Researcher: The target is 50S ribosomal protein L21 from Candidatus Legionella polyplacis: MNAVILLGGKQYSIKIGDLLIVELLSVKIKKELNIKDVLLIFDNNKCLIGNPFVQNSFVKIKILEHLKHDKITVLKFKRRKHYIKRFGHRQCCTKIQVLDINYNNS

The starting nanobody, numbered sequentially along its chain, is: QVQLAESGGGLVQAGGSLRLSCAASGRGFDPIALGWFRQAPGKERDFVAGIVFIDGETYYADSVKGRFTITRDNYKNTLYLQMDSLKPEDTAVYYCKGLWLLRRTLRPPAVWGQGTLVTVSS

In silico complex, binder last:
């Protein structure tokens, strides 16, 4: 069973038990949340497509930790010019675990 | 306004192959997922195969696993369903349907189109 959720303005394709890094959530570590912005669900021989969200559905997640994720830090010198071009990118993010995908099967 | 057009249906003998196409048209959209569905006479529409665009994951109904393959052409915004080892029970009208974002605004899925008829004879 898989779902696509909208969380913090970004889409995530998820399965029960998944560990993933998402954009920072202002929620305490160890707290569980129900995400109701479920765009679609694949479940065996079923495909539920939201309009735009799948009604009566949620994805339960657990907040594991908050972290800063450095993607790229580039310190660049031109060979014959004395200047420094620095690219720093710090991305505050949250590690979550997907606990459950629940929907009304009627 | 995203529009979907199905094509590629026809008559084929059992054991044969067909390739269906679903062409998406429209501007300013980010597709989330597309899927193939089918409706046999007197039956409800059943899921056949789907793809999630963000990760490219594909999903198949148990009745078609190993026989059907879903693929996409990113340049043409076209979804294909390659149907091999066709059986008479695969006879149905095949539809595509999807979900997408229009810029920052979620759009409802496109309405069901006319579909494309696949007939598999023995």

Modeller: All structures and binding outcomes here are computer predictions, not measurements.

Researcher: Does the E57K+P109E variant gain or lose affinity?

Modeller: It gains a great deal of predicted affinity and becomes the running best. In CDR2, Lys57 brushes target Asn2, where glutamate had no steady contact. In CDR3, Glu109 grazes target Pro52, where proline grazed Asn51. The gain may come from a shift in pose: binder Lys97 now hydrogen-bonds to the target's Asn51 and Ile49 backbone, and binder Val52 reaches target Leu40, though the framework loses some packing.

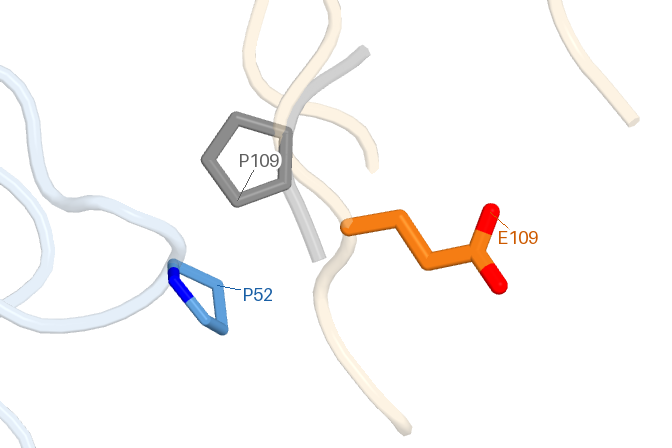
P109E near target Pro52, with the old binder laid onto the new pose, the old side chain gray, the new orange and the target blue. Only one of the repeated predictions is pictured each time, with dashes for its possible hydrogen bonds; the text follows the consensus of the predictions, so the two can differ.

Researcher: What does I54S+A110V do to binding?

Modeller: It impairs predicted binding. In CDR2, Ile54 lies against target Gln11, Tyr12 and Ser13, whereas serine only skims Ser13. Val110 in CDR3 adds target Pro52 to alanine's contact with Asn51, which probably cannot repay the lost packing.

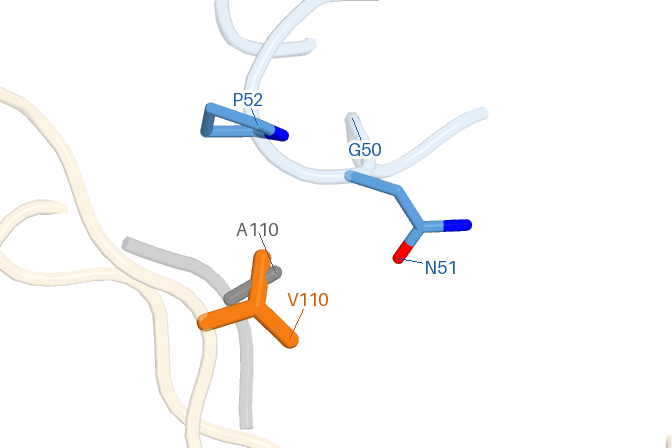
A110V beside target Gly50, Asn51 and Pro52.

Researcher: How does D30F+A110K bind compared with the running best?

Modeller: More weakly, in the prediction. Phe30 in CDR1 just reaches target Gln11, where aspartate had no steady partner, and Lys110 still rests on target Asn51. Binder Lys97 loses both hydrogen bonds, a plausible cost.

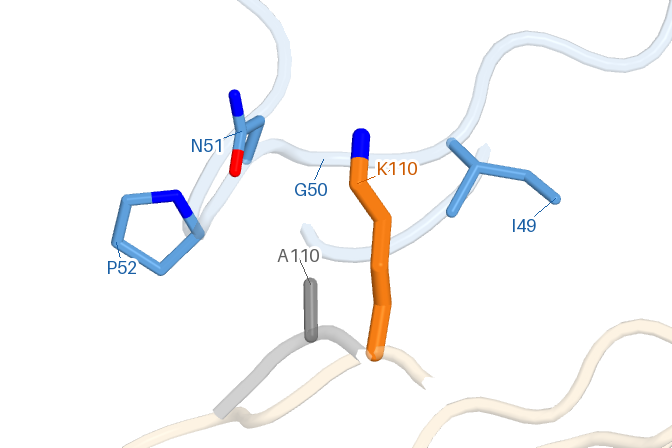
A110K beside target Ile49, Gly50, Asn51 and Pro52.

Researcher: Should I worry that K57W+A110L might wreck binding?

Modeller: Yes, binding is predicted to worsen sharply. Trp57 gives up the light touch on target Asn2. Leu110 spreads from target Asn51 onto Ile49, and binder Lys97's bonds to those same residues vanish, so a larger side chain may compete for that space.

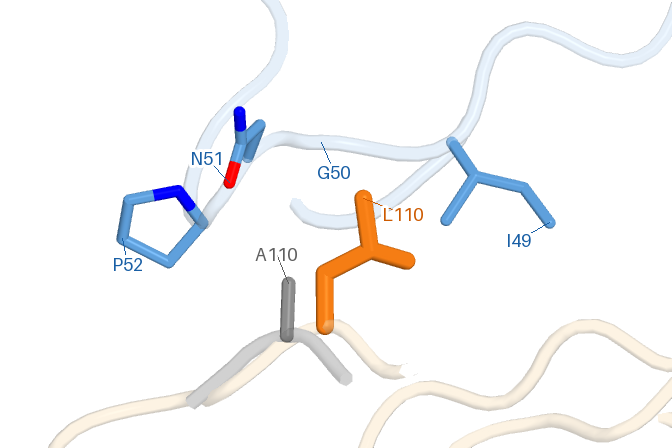
A110L beside target Ile49, Gly50, Asn51 and Pro52.

Researcher: How does V52M+P108W alter recognition of the target?

Modeller: Modelled recognition worsens greatly. Met52 in CDR2 trades target Val4 for Phe42. In CDR3, Pro108 nestles against target Leu6, Leu39, Pro52 and Phe53; tryptophan loses Phe53 but hydrogen-bonds to Gln11. Binder Ile32 lifts off target Gln11 and Leu39, suggesting that the added bulk disturbs neighbouring packing.

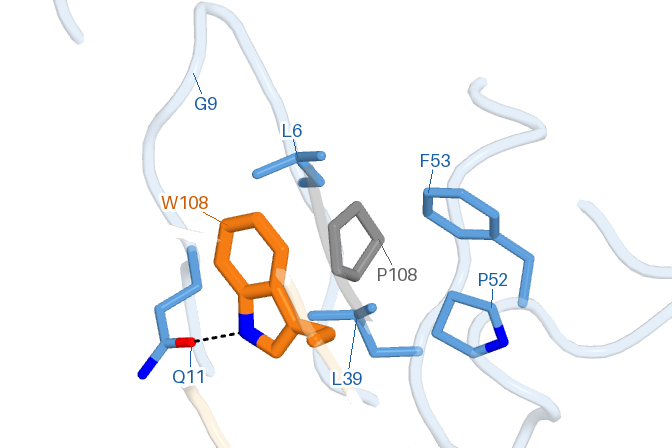
P108W among target Leu6, Gln11, Leu39, Pro52 and Phe53.

Researcher: Does K97P+P108T gain or lose affinity?

Modeller: It loses predicted affinity. Proline at CDR3 position 97 cannot donate hydrogen bonds, and all of lysine's contacts with target Ile49 and Asn51 go. Thr108 bonds to the backbone of target Pro52 but leaves Leu6, Leu39 and Phe53. Either loss could be responsible.

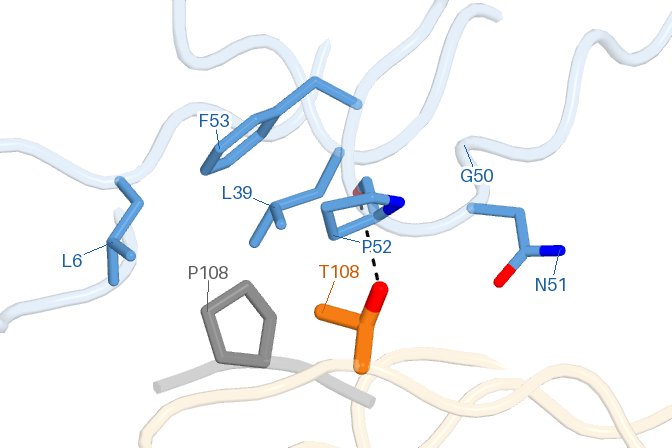
P108T near target Leu6, Leu39, Pro52 and Phe53.

Researcher: Explain what I54L+L101R does to binding.

Modeller: It is expected to impair binding. Leu54 covers the same target residues as isoleucine. In CDR3, Arg101 swaps leucine's packing on target Leu6 for a hydrogen bond to the Gly9 backbone. Losing that nonpolar contact may be the cost, though the shape change at 54 could also matter.

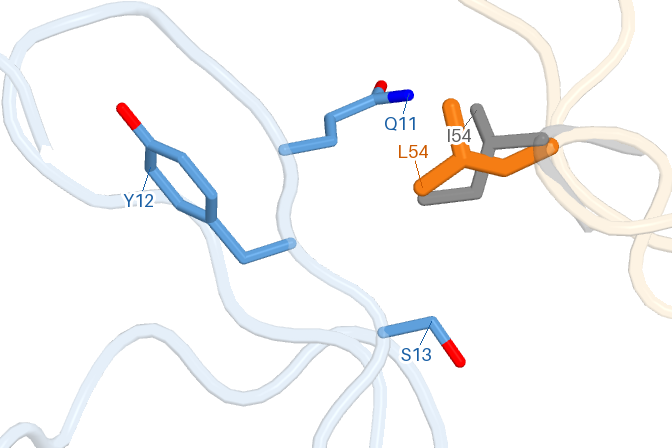
I54L against target Gln11, Tyr12 and Ser13.

Researcher: Describe how D30R+G35F binds against the running best.

Modeller: It is predicted to bind about as well, and is not kept. Arg30 skims target Gly9 and Gln11. In CDR1, Gly35 hardly reaches target Ile49, while phenylalanine presses on Leu40, Phe42 and Ile49. However, binder Phe47 leaves target Phe42 and binder Val52 leaves target Leu40, so the ring may largely replace existing packing.

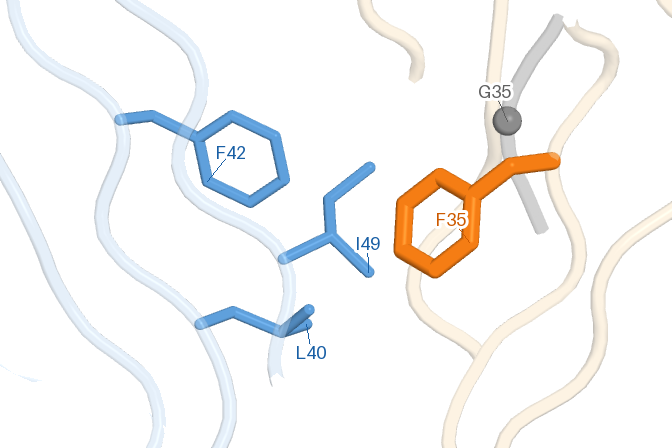
G35F against target Leu40, Phe42 and Ile49.

Researcher: I'm worried V52M+L99I might wreck binding. Should I be?

Modeller: Yes, predicted binding falls steeply. Met52 keeps target Leu40 but loses Val4. In CDR3, Ile99 retains target Leu39 and Ile49 but exchanges Pro52 for Gly50. Both variants with Met52 fare badly, which suggests that compact valine fits better, though neither isolates that edit.

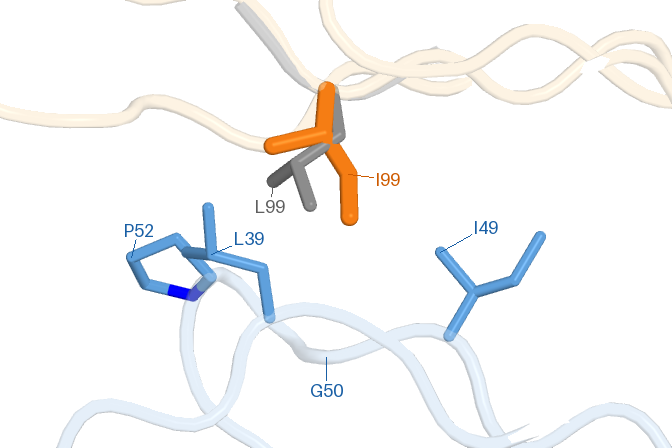
L99I among target Leu39, Ile49, Gly50 and Pro52.

Researcher: How does I32L+L106G change recognition?

Modeller: Modelled recognition is about unchanged, and the running best stays. Leu32 in CDR1 holds target Leu39 but lets go of Gln11. Gly106 in CDR3 drops leucine's contact with target Gly9 and only grazes Gln11. New packing elsewhere, including binder Ala33 on target Ile49, may compensate.

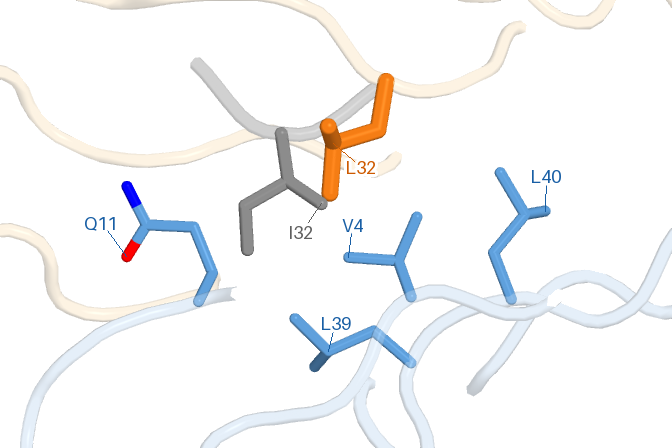
I32L near target Val4, Gln11, Leu39 and Leu40.

Researcher: Does I32T+I54H gain or lose affinity?

Modeller: It loses much of its predicted affinity. Thr32 keeps both of isoleucine's partners and adds a hydrogen bond to target Gln11. His54 retreats from target Gln11 and Tyr12, scarcely meeting Ser13. As with serine, a polar side chain at 54 seems unable to cover this strand.

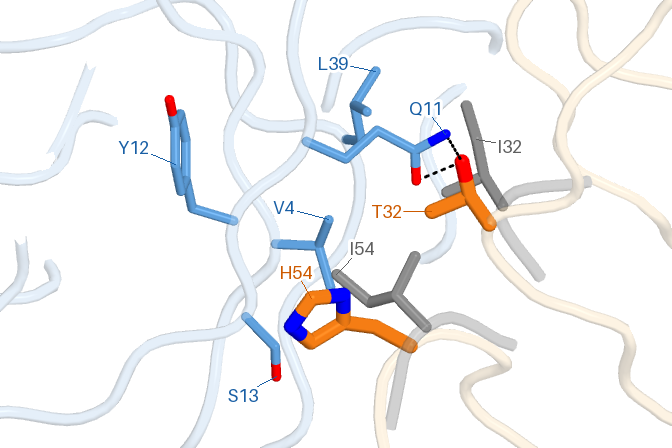
I32T and I54H near target Val4, Gln11, Tyr12, Ser13 and Leu39.

Researcher: What does I32V+L106G do to binding?

Modeller: It leaves predicted binding much the same and is not adopted. Val32 preserves the packing on target Gln11 and Leu39, while Gly106 leaves target Gly9 and brushes Leu6. Leu106 now looks dispensable, and position 32 seems to accept several aliphatic shapes.

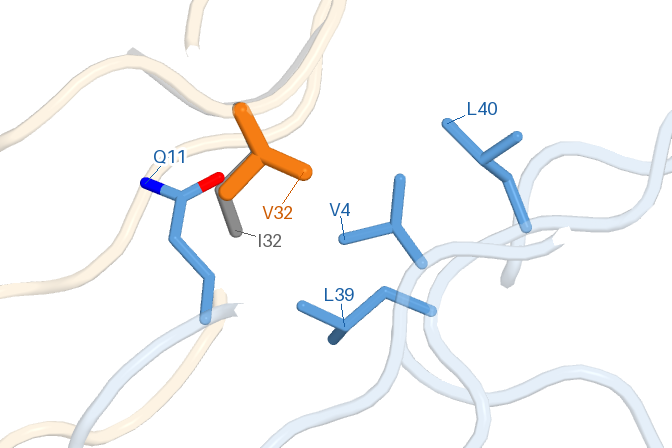
I32V near target Val4, Gln11, Leu39 and Leu40.

Researcher: How does L101M+L102N bind compared with the running best?

Modeller: It is predicted to bind more tightly, and both edits carry forward. Met101 sits on target Leu6 as leucine did, and neither residue at CDR3 position 102 steadily touches the target. The contacts don't explain the gain, though flexible methionine might fit more comfortably.

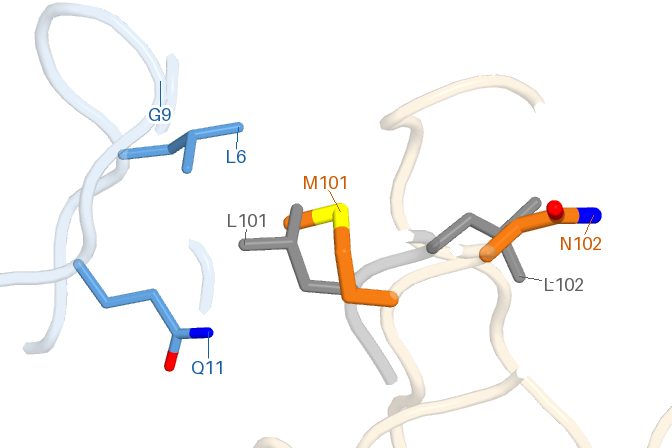
L101M and L102N with target Leu6, Gly9 and Gln11.

Researcher: Should I worry about M101L+E109P?

Modeller: Yes, binding is expected to worsen. Both edits restore starting residues: Leu101 now only skims target Leu6 and Gln11, and Pro109 loses the faint contact with target Pro52. Binder Lys97's hydrogen bonds also disappear, so Glu109 may support the loop arrangement that allows them.

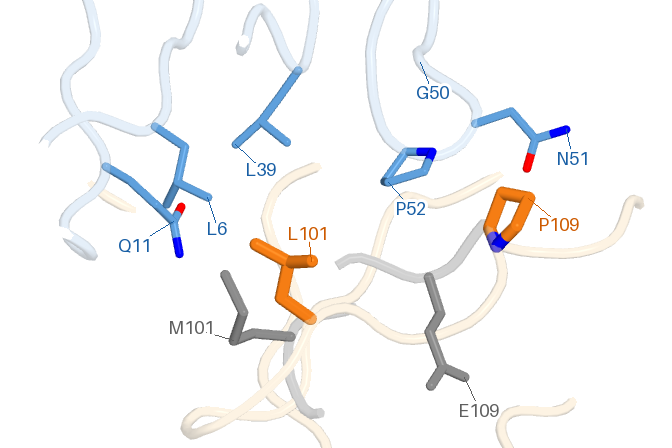
M101L and E109P near target Leu6, Gln11, Leu39, Asn51 and Pro52.

Researcher: How does P108A+A110T alter recognition?

Modeller: Predicted recognition worsens markedly. Ala108 loses target Phe53 and hardly reaches Leu39 and Pro52, probably being too small for this hydrophobic patch. Thr110 leaves target Asn51 to graze Ile49 and Gly50, and binder Lys97 again loses its bonds.

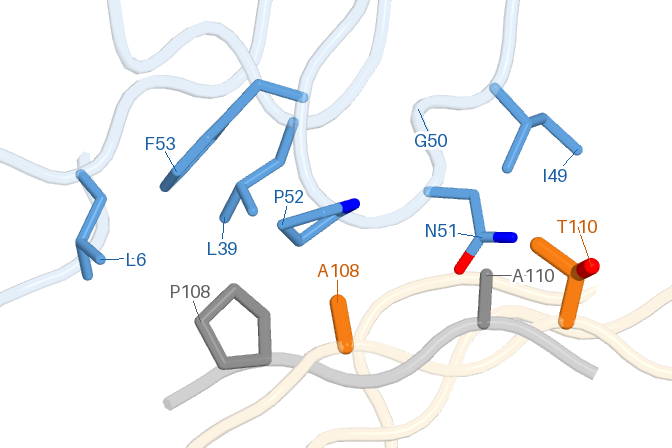
P108A and A110T near target Leu39, Ile49, Gly50, Asn51, Pro52 and Phe53.

Researcher: Does I54Q+E109F gain or lose affinity?

Modeller: It loses predicted affinity heavily. Gln54 only skims the target strand that isoleucine covers, and neighbouring binder Asp55 loses its hydrogen bond to target Ser13. Phe109 grazes target Pro52 just as glutamate does. The loosened CDR2 is the more visible explanation.

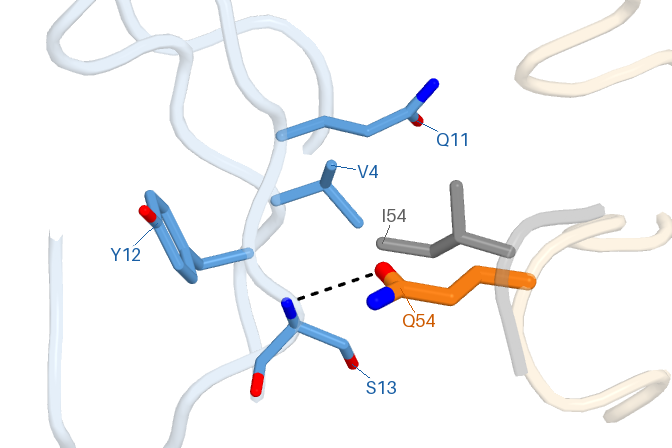
I54Q near target Val4, Gln11, Tyr12 and Ser13.

Researcher: Explain what I54V+P108Y does to binding.

Modeller: It impairs modelled binding. The shorter Val54 loses target Tyr12 and just reaches Gln11 and Ser13. Tyr108 gains target Leu6 and a hydrogen bond to Gln11 but loses Phe53. As with tryptophan, binder Ile32 comes off target Leu39, hinting at crowding by a large ring.

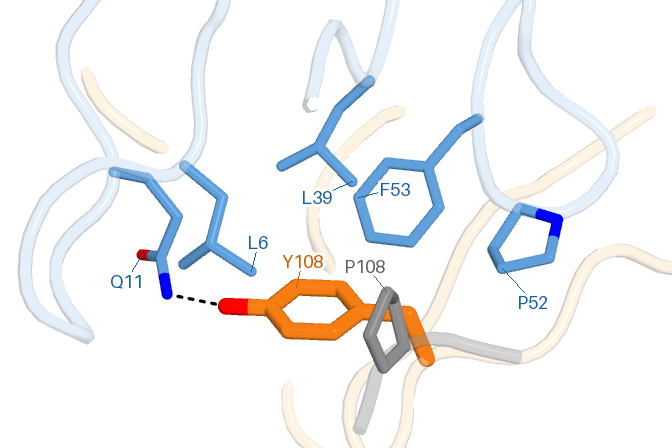
P108Y among target Leu6, Gln11, Leu39, Pro52 and Phe53.

Researcher: Describe how P108I+E109Q binds against the running best.

Modeller: About equally in the prediction, so the running best stands. Ile108 keeps target Leu39 and Pro52 and trades Phe53 for Leu6, which binder Met101 releases. Gln109 loses the light touch on target Pro52. A medium, nonpolar residue seems acceptable at 108, and the charge at 109 appears inessential.

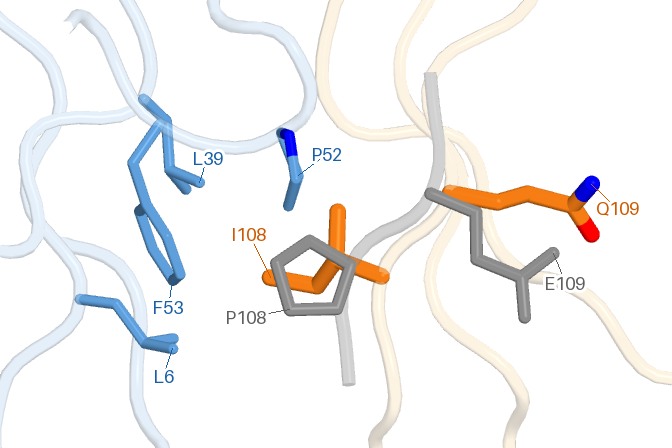
P108I among target Leu6, Leu39, Pro52 and Phe53.

Researcher: Might L34M+W100Y wreck binding?

Modeller: No, it is predicted to enhance binding, and becomes the running best. Met34 in CDR1 grazes target Ile49 as leucine did, and neither tryptophan nor tyrosine at CDR3 position 100 has a steady target contact. The contacts offer no explanation; the effect could be indirect, through the nanobody's own packing.

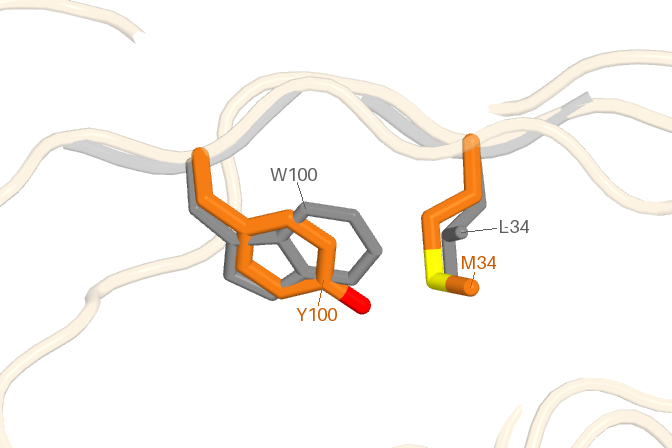
L34M and W100Y, with no target residue close enough to be drawn.

Researcher: Which design is best overall?

Modeller: The one carrying L34M+E57K+W100Y+L101M+L102N+P109E. It has a confidently modelled interface and far better predicted binding than the start: QVQLAESGGGLVQAGGSLRLSCAASGRGFDPIAMGWFRQAPGKERDFVAGIVFIDGKTYYADSVKGRFTITRDNYKNTLYLQMDSLKPEDTAVYYCKGLYMNRRTLRPEAVWGQGTLVTVSS

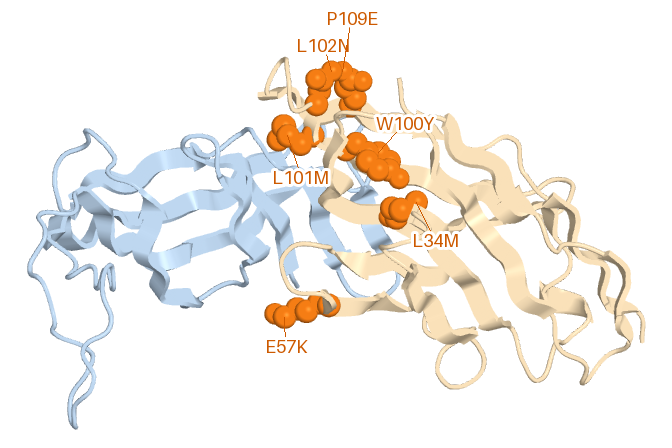
The whole final complex, with the target pale blue, the binder pale orange and side chains that differ from the start as orange spheres.

Researcher: What does this target want from a binder?

Modeller: The predictions favor closely fitting nonpolar side chains on its strands and the adjoining Pro52 loop. That means binder Ile54 across target Gln11 to Ser13, Val52 on target Val4 and Leu40, and an aliphatic residue at 32 on target Leu39. Binder Leu99 and Pro108 cover target Leu39 and Pro52, and Met101 covers target Leu6. The binder's aromatic Phe37, Phe47 and Tyr59 together cover target Phe42, Cys47 and Ile49.

Hydrogen bonds complete the modelled interface: binder Lys97 to the target's Asn51 and Ile49 backbone, binder Asp55 to target Ser13, and binder Asp62 to target Asn45.

The predictions argue against replacing Ile54, lengthening Val52, enlarging Ala110, or putting a large ring or a small side chain at 108, although every edit came paired, so individual blame is inferred. An extra hydrogen bond does not appear to make up for lost packing. The favored edits all leave the main contact residues in place or swap like for like, mostly changing positions that touch the target lightly or not at all.